User: The target is proteasome assembly chaperone 3 from Diptera.

Target sequence: MYNIRVLKMKDSVLLYIGQDKAESFDEMAVAMPNANNASEVIGTTIIGPPDGSGAQDLAQRLAKKLKKQVYLSLGSSVPNDRIVRPSIEKKIFDDIKNNIECF

Starting binder: MTIKELLKKLLKAAEEGEPIEYSEEEVEEMTDSMVEEVRKQTGKEVPRELLKNLVTEFKNVGAFRFTIFN

The two are predicted to dock like this:
Amino acid sequence: MYNIRVLKMKDSVLLYIGQDKAESFDEMAVAMPNANNASEVIGTTIIGPPDGSGAQDLAQRLAKKLKKQVYLSLGSSVPNDRIVRPSIEKKIFDDIKNNIECF
Amino acid sequence: MTIKELLKKLLKAAEEGEPIEYSEEEVEEMTDSMVEEVRKQTGKEVPRELLKNLVTEFKNVGAFRFTIFN
Repeated sequence: MYNIRVLKMKDSVLLYIGQDKAESFDEMAVAMPNANNASEVIGTTIIGPPDGSGAQDLAQRLAKKLKKQVYLSLGSSVPNDRIVRPSIEKKIFDDIKNNIECF
Repeated sequence: MTIKELLKKLLKAAEEGEPIEYSEEEVEEMTDSMVEEVRKQTGKEVPRELLKNLVTEFKNVGAFRFTIFN
């Protein structure tokens, strides 16, 4: 069982995805809309492996969807496979769609 | 304080509804420490304000949790 934990801030949002019993804060990426081209987002890894879990890519997609700066931390228990990871990501975007006020 | 330790503290405080307050001096020291941590771990120079915002914007936090089943 995974949880999405959201900290909504003034002009940004922080998301942590992971399991409560296996918390891991070894990875974080940040992304934001590009001020010079509003249709683009830029992102970088702040902590963790550069070839990592795909946190930077996911952060960029979230920043584009939310039109705001996003800090994303994926717990080490969150898989990066072609089956489980896409379902986790779908749930994140579904929660944004249905609960936009929380983001 | 490391970024890992900060994340853990912020998430716990938000879940418990407990305010965290840092003095202006503490904010600057924590931010300097985080900039150095990012440089050491990634070799990158991340804009200082990016890291400072994690500490300074916490006071306006709404905290939410969503469960992913299966």

All structures and binding effects here are computed, not measured.

The binder's L54, in helix 3, rests against the target's Y71. What does L54V do?

Expert: It is predicted to be deleterious. V54 still meets Y71, but its shorter, branched side chain may fit less snugly and suit a helix less well.

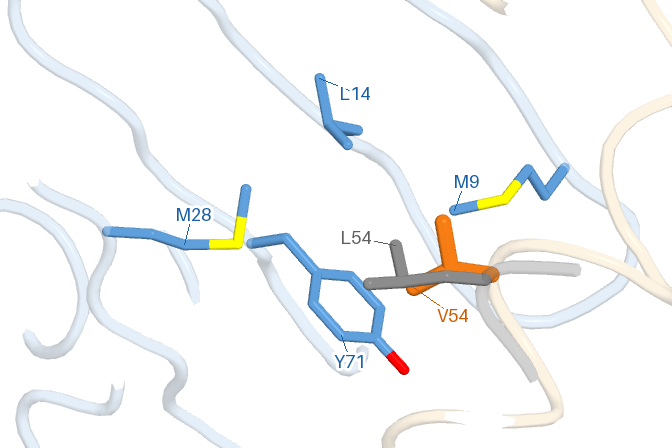
L54V near the target's M28 and Y71, with the old side chain gray, the new one orange and target residues blue. Here and below, any dashes link polar atoms that lie close in one sampled model; a bond that most other predictions lack is treated as absent in the text.

User: What about I3L in helix 1, where isoleucine touches the target's I47?

Expert: This variant ranks higher and becomes the template, the design on which later replacements are made. L3 reaches the target's I46 as well as I47, so leucine's shape probably covers this hydrophobic patch better.

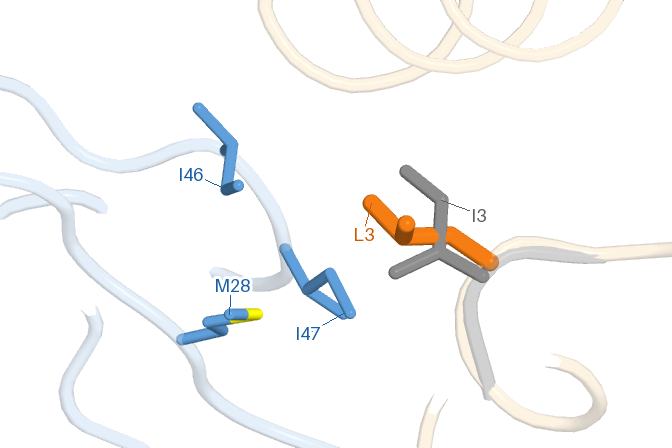
I3L beside the target's M28, I46 and I47.

User: N53 in helix 3 only grazes the target's Q69 and Y71. How does N53Q fare?

Expert: It is predicted to be neutral and is not kept. The longer amide hydrogen-bonds to Q69, but may gain little over bonding with water.

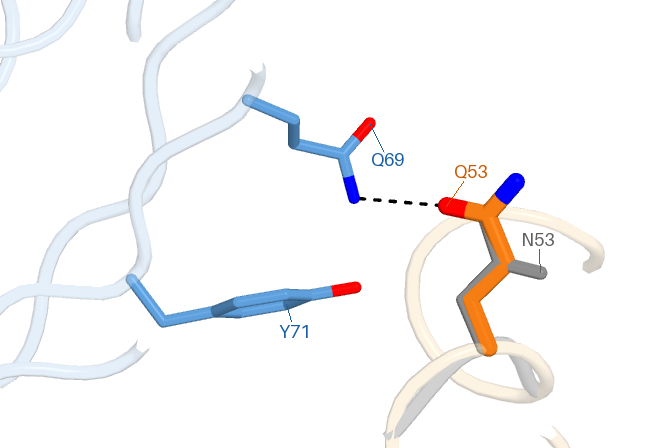
N53Q with the target's Q69 and Y71.

User: And L50M? That helix 3 leucine lies against the target's V30, M32 and Q69, and hydrogen-bonds to Y71 through the backbone.

Expert: It scores above the template and takes its place. M50 holds on to V30, M32 and Y71 and adds a backbone hydrogen bond to Q69. The binder's A14, L51 and N53 also gain contacts, with the target's L7, I46 and Q69 respectively. Flexible methionine may let the binder settle more closely.

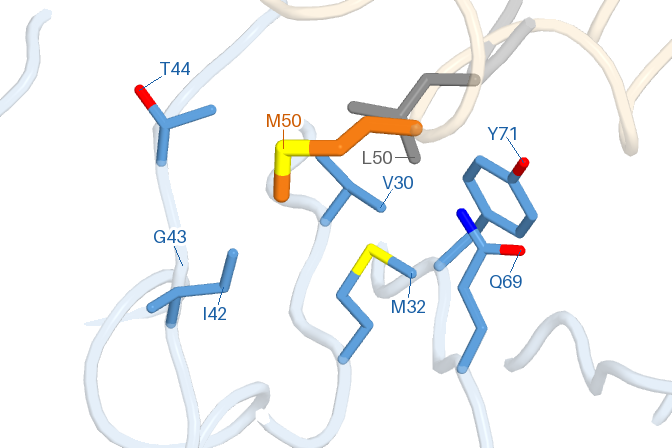
L50M among target residues including V30, M32, Q69 and Y71.

User: In helix 1, K4 touches the target's F25 and forms a salt bridge with D26. What happens with K4R?

Expert: The replacement is predicted to be harmless, but the template keeps lysine. Arginine preserves both interactions, touches the target's I47 and hydrogen-bonds to the F25 backbone. Either positive side chain seems to serve.

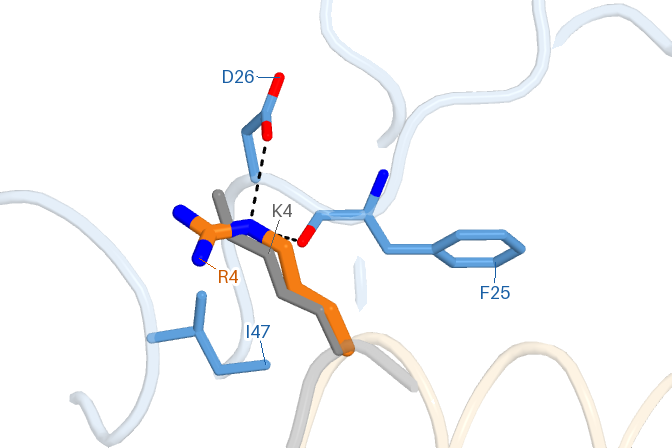
K4R with the target's F25, D26 and I47.

User: Suppose K4L, K8G and A14I come together in helix 1. Both lysines touch the target's F25, K4 pairs with D26, and A14 meets the target's L7.

Expert: That variant ranks far lower, with no reliably predicted binding arrangement. Removing the salt bridge, putting glycine in a helix and crowding position 14 could each contribute, but their effects cannot be separated.

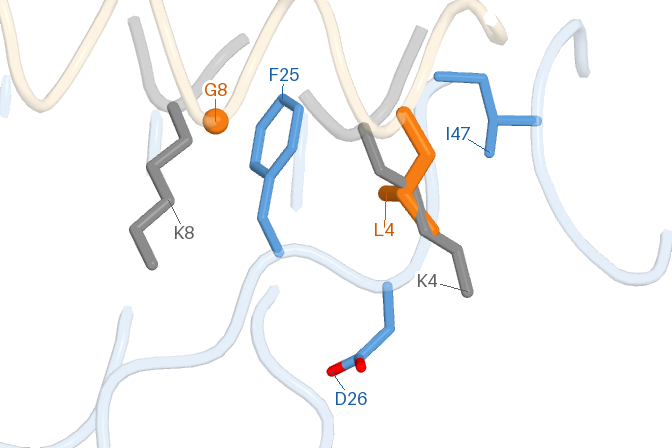
K4L and K8G near the target's F25, D26 and I47.

User: R65, in the binder's strand, forms a salt bridge with the target's D20 but also lies against its positively charged R5. What does R65Q do?

Expert: It is a poorer predicted binder. Glutamine touches the target's N3 and R5 but loses the salt bridge, which apparently matters more than relieving the repulsion.

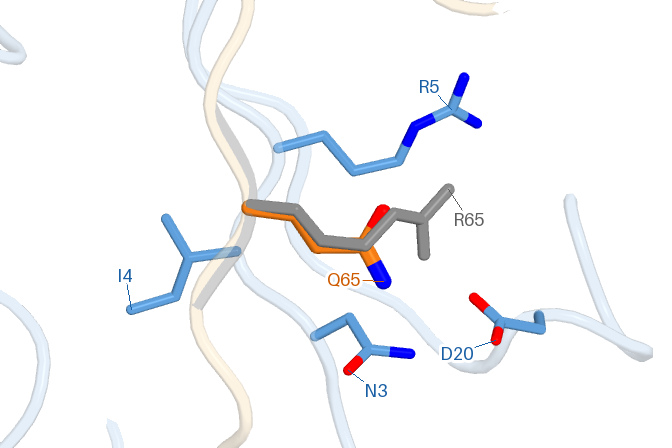
R65Q with the target's N3, R5 and D20.

User: How about K8Y, where the helix 1 lysine leans on the target's F25?

Expert: It scores below the template. Tyrosine also lies against F25, so the contacts do not explain the drop.

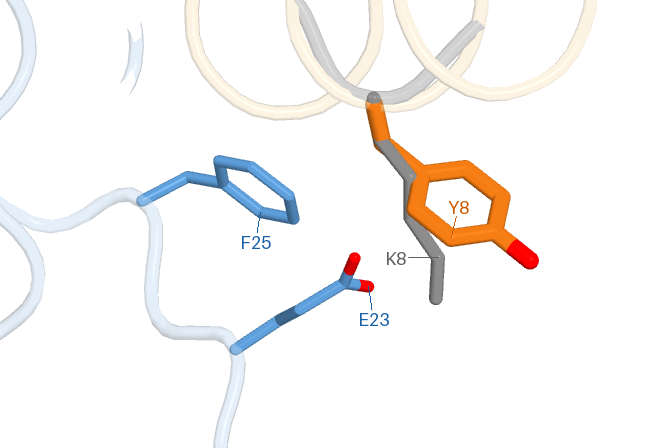
K8Y beside the target's E23 and F25.

User: Consider L7I, E57R and F64L together. The binder's L7 touches the target's L14, F25 and M28, and E57 touches K10. In the strand, F64 meets C102 and makes a backbone hydrogen bond with V6.

Expert: The combination is predicted to be strongly deleterious. I7 loses L14, and R57 only brushes K10. L64 now bonds with the target's I4 instead of V6, and the binder's G62 loses its backbone bond to the target's K8. The strand appears to slip out of register, though no single replacement can be blamed.

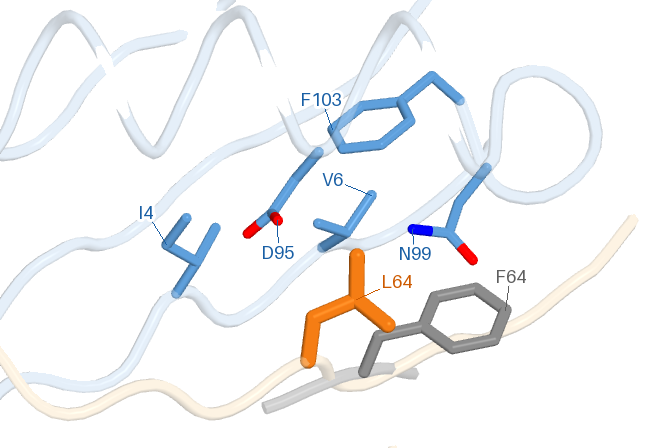
F64L near the target's I4, V6 and F103, with the old binder laid onto the new pose.

User: What about M50L, F66I and F69Y? M50 sits on the target's V30 and M32, and F69 on M1. F66 pairs with the I4 backbone and nestles among I4, V6, D95, N99, C102 and F103.

Expert: This variant scores far below the template. I66 leaves that pocket for the target's R5, while Y69 moves to I4 and K91. L50 gives up the backbone bond to Q69, undoing an earlier helpful replacement. Losing the aromatic anchor at 66 plausibly adds to the damage, but it is not tested alone.

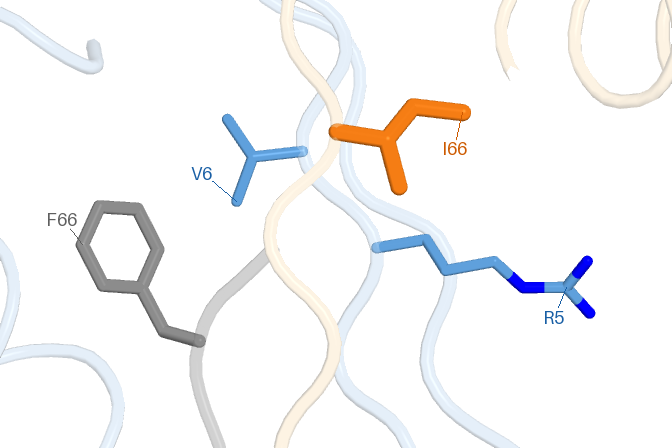
F66I by the target's R5 and V6, with the old binder laid onto the new pose.

User: And L54V with F64K and I68V? L54 now touches the target's M28 and Y71, and F64 its V6 and C102. I68 pairs with the Y2 backbone and contacts Y2, I4, I88 and K91.

Expert: It is a much poorer predicted binder, and it sits differently on the target. V54 keeps only Y71, K64 finds no stable partner, and V68 moves to the target's N3 and R5. L54V is already unfavorable alone, and the other replacements may loosen the strand's hydrophobic grip.

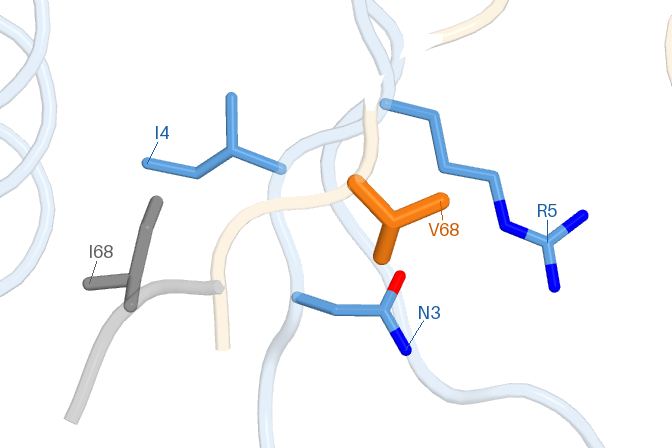
I68V near the target's N3, I4 and R5, with the old binder laid onto the new pose.

User: V61, in the loop before the strand, touches the target's M9. What does V61A do?

Expert: It ranks level with the template, which stays. Alanine only skims the target's K8 and M9, suggesting that valine's contact contributes little.

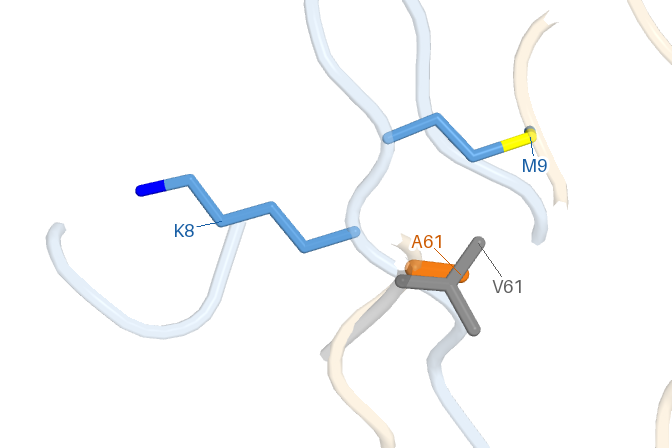
V61A with the target's K8 and M9.

User: What about F64V alone, replacing the ring that meets the target's C102 where the backbone pairs with V6?

Expert: It is predicted to be harmful. Valine retains both interactions, so the likely cost is that it covers less surface than an aromatic ring.

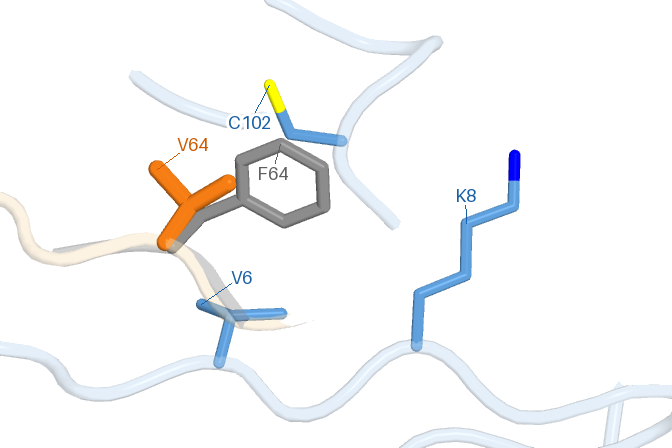
F64V with the target's V6, K8 and C102.

User: E57 in helix 3 lies against the target's K10. How does E57V compare?

Expert: It scores about the same and is not adopted. Valine makes no lasting target contact, so glutamate's contribution here seems dispensable.

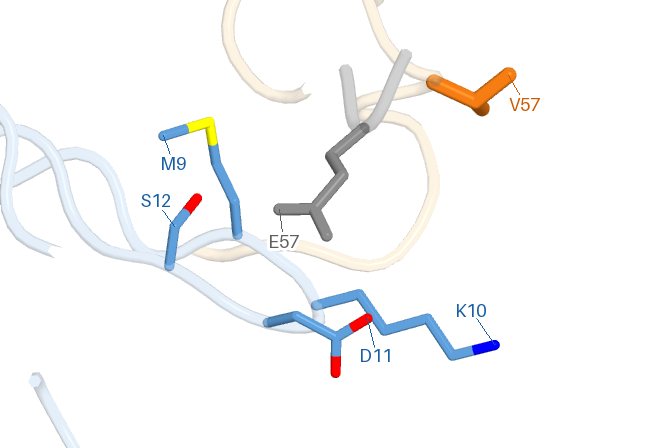
E57V near the target's M9, K10, D11 and S12.

User: Take Q41D, N53Q and F58I together. Q41 in helix 2 grazes the target's I46 and I47. In helix 3, N53 bonds to Q69 and touches Y71, while F58 touches M9.

Expert: The set is predicted to be neutral, leaving the template unchanged. D41 has no steady partner, and Q53 and I58 make only glancing contacts. These positions may be tolerant, or small gains elsewhere, such as the binder's M50 reaching the target's A31, may compensate.

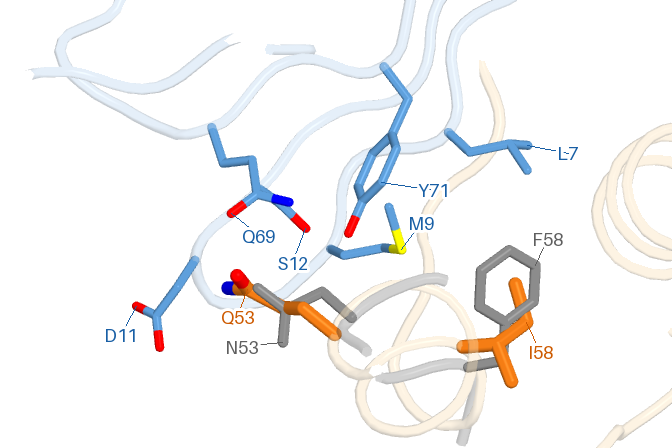
N53Q and F58I near target residues including M9, Q69 and Y71.

User: What does V61R do to the loop residue that touches the target's M9?

Expert: It ranks far lower. Arginine finds no consistent contact, the binder shifts, and helix 1 loses contacts with the target's L7, L14 and Y16. Since alanine is tolerated, the trouble is probably bulk or positive charge near the target's K8 and K10.

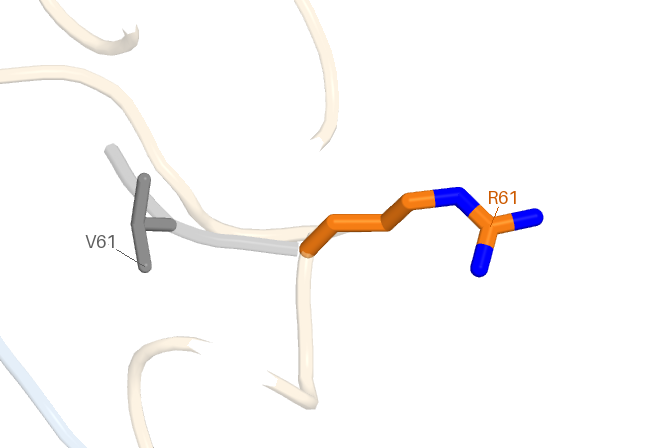
V61R, with the old binder laid onto the new pose.

User: A63, in the strand, makes only light contact with the target's V6 and L7. What about A63R?

Expert: It is predicted to be deleterious. R63 touches the target's C102 and pairs with its K8 backbone, while the binder's F64 loses its bond to V6. Arginine seems to disturb the strand's register.

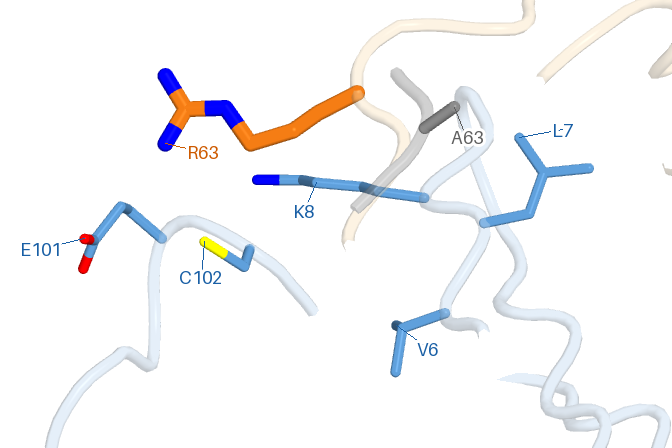
A63R with the target's V6, K8 and C102.

User: And G62E, A63Y and F64Y together? G62 pairs with the target's K8 backbone, A63 brushes its V6 and L7, and F64 pairs with V6 and touches C102.

Expert: This is a better predicted binder and becomes the template. E62 and Y64 preserve the backbone pairing. Y63 lies against the target's R5 and L7 and hydrogen-bonds to R5, while Y64 touches its K8 as well as C102. The rings probably add packing without moving the strand, though the credit cannot be divided among the replacements.

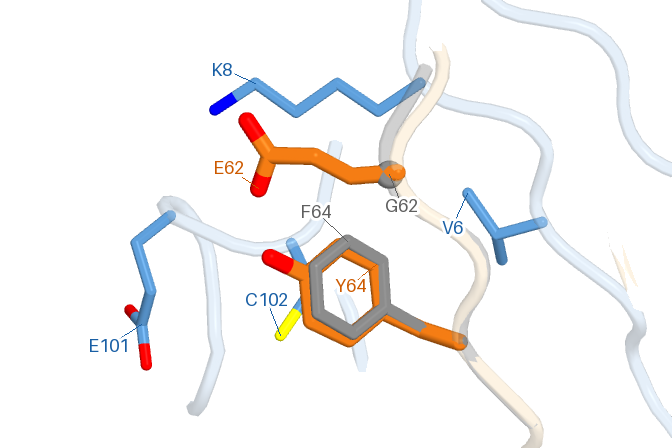
F64Y and G62E near the target's V6, K8, E101 and C102.

User: Which design is best overall?

Expert: That last template, which carries I3L, L50M, G62E, A63Y and F64Y. It ranks far higher than the starting binder, and its interface is predicted with confidence.

Final binder: MTLKELLKKLLKAAEEGEPIEYSEEEVEEMTDSMVEEVRKQTGKEVPREMLKNLVTEFKNVEYYRFTIFN

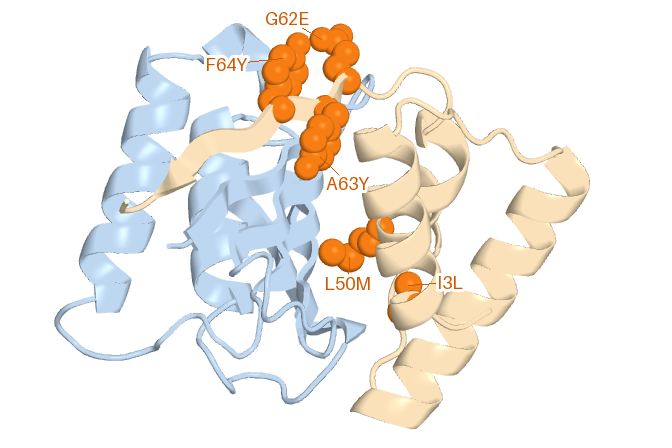
The whole final complex, with the target pale blue, the binder pale orange and side chains that differ from the start as orange spheres.

User: So what does this target want from a binder?

Expert: The predictions favor a strand whose positions 62, 64, 66 and 68 pair with the target's K8, V6, I4 and Y2. It does best with an aromatic ring at 64 and with arginine at 65 to reach the target's D20. F66 and I68 appear to be hydrophobic anchors, and tyrosine at 63 looks suitable, though that evidence comes from combined replacements.

In the helices, the predictions favor leucine at 3 against the target's I46 and I47, methionine at 50 against V30 and M32, and leucine at 54 against Y71. The binder's L7 and L11 cover the surface around the target's F25, and either lysine or arginine at 4 can pair with D26. Positions 53 and 57 look more forgiving.

The predictions disfavor arginine at 61 or 63, valine at 54 or 64, glutamine at 65, tyrosine at 8, and combinations that pull the strand out of register.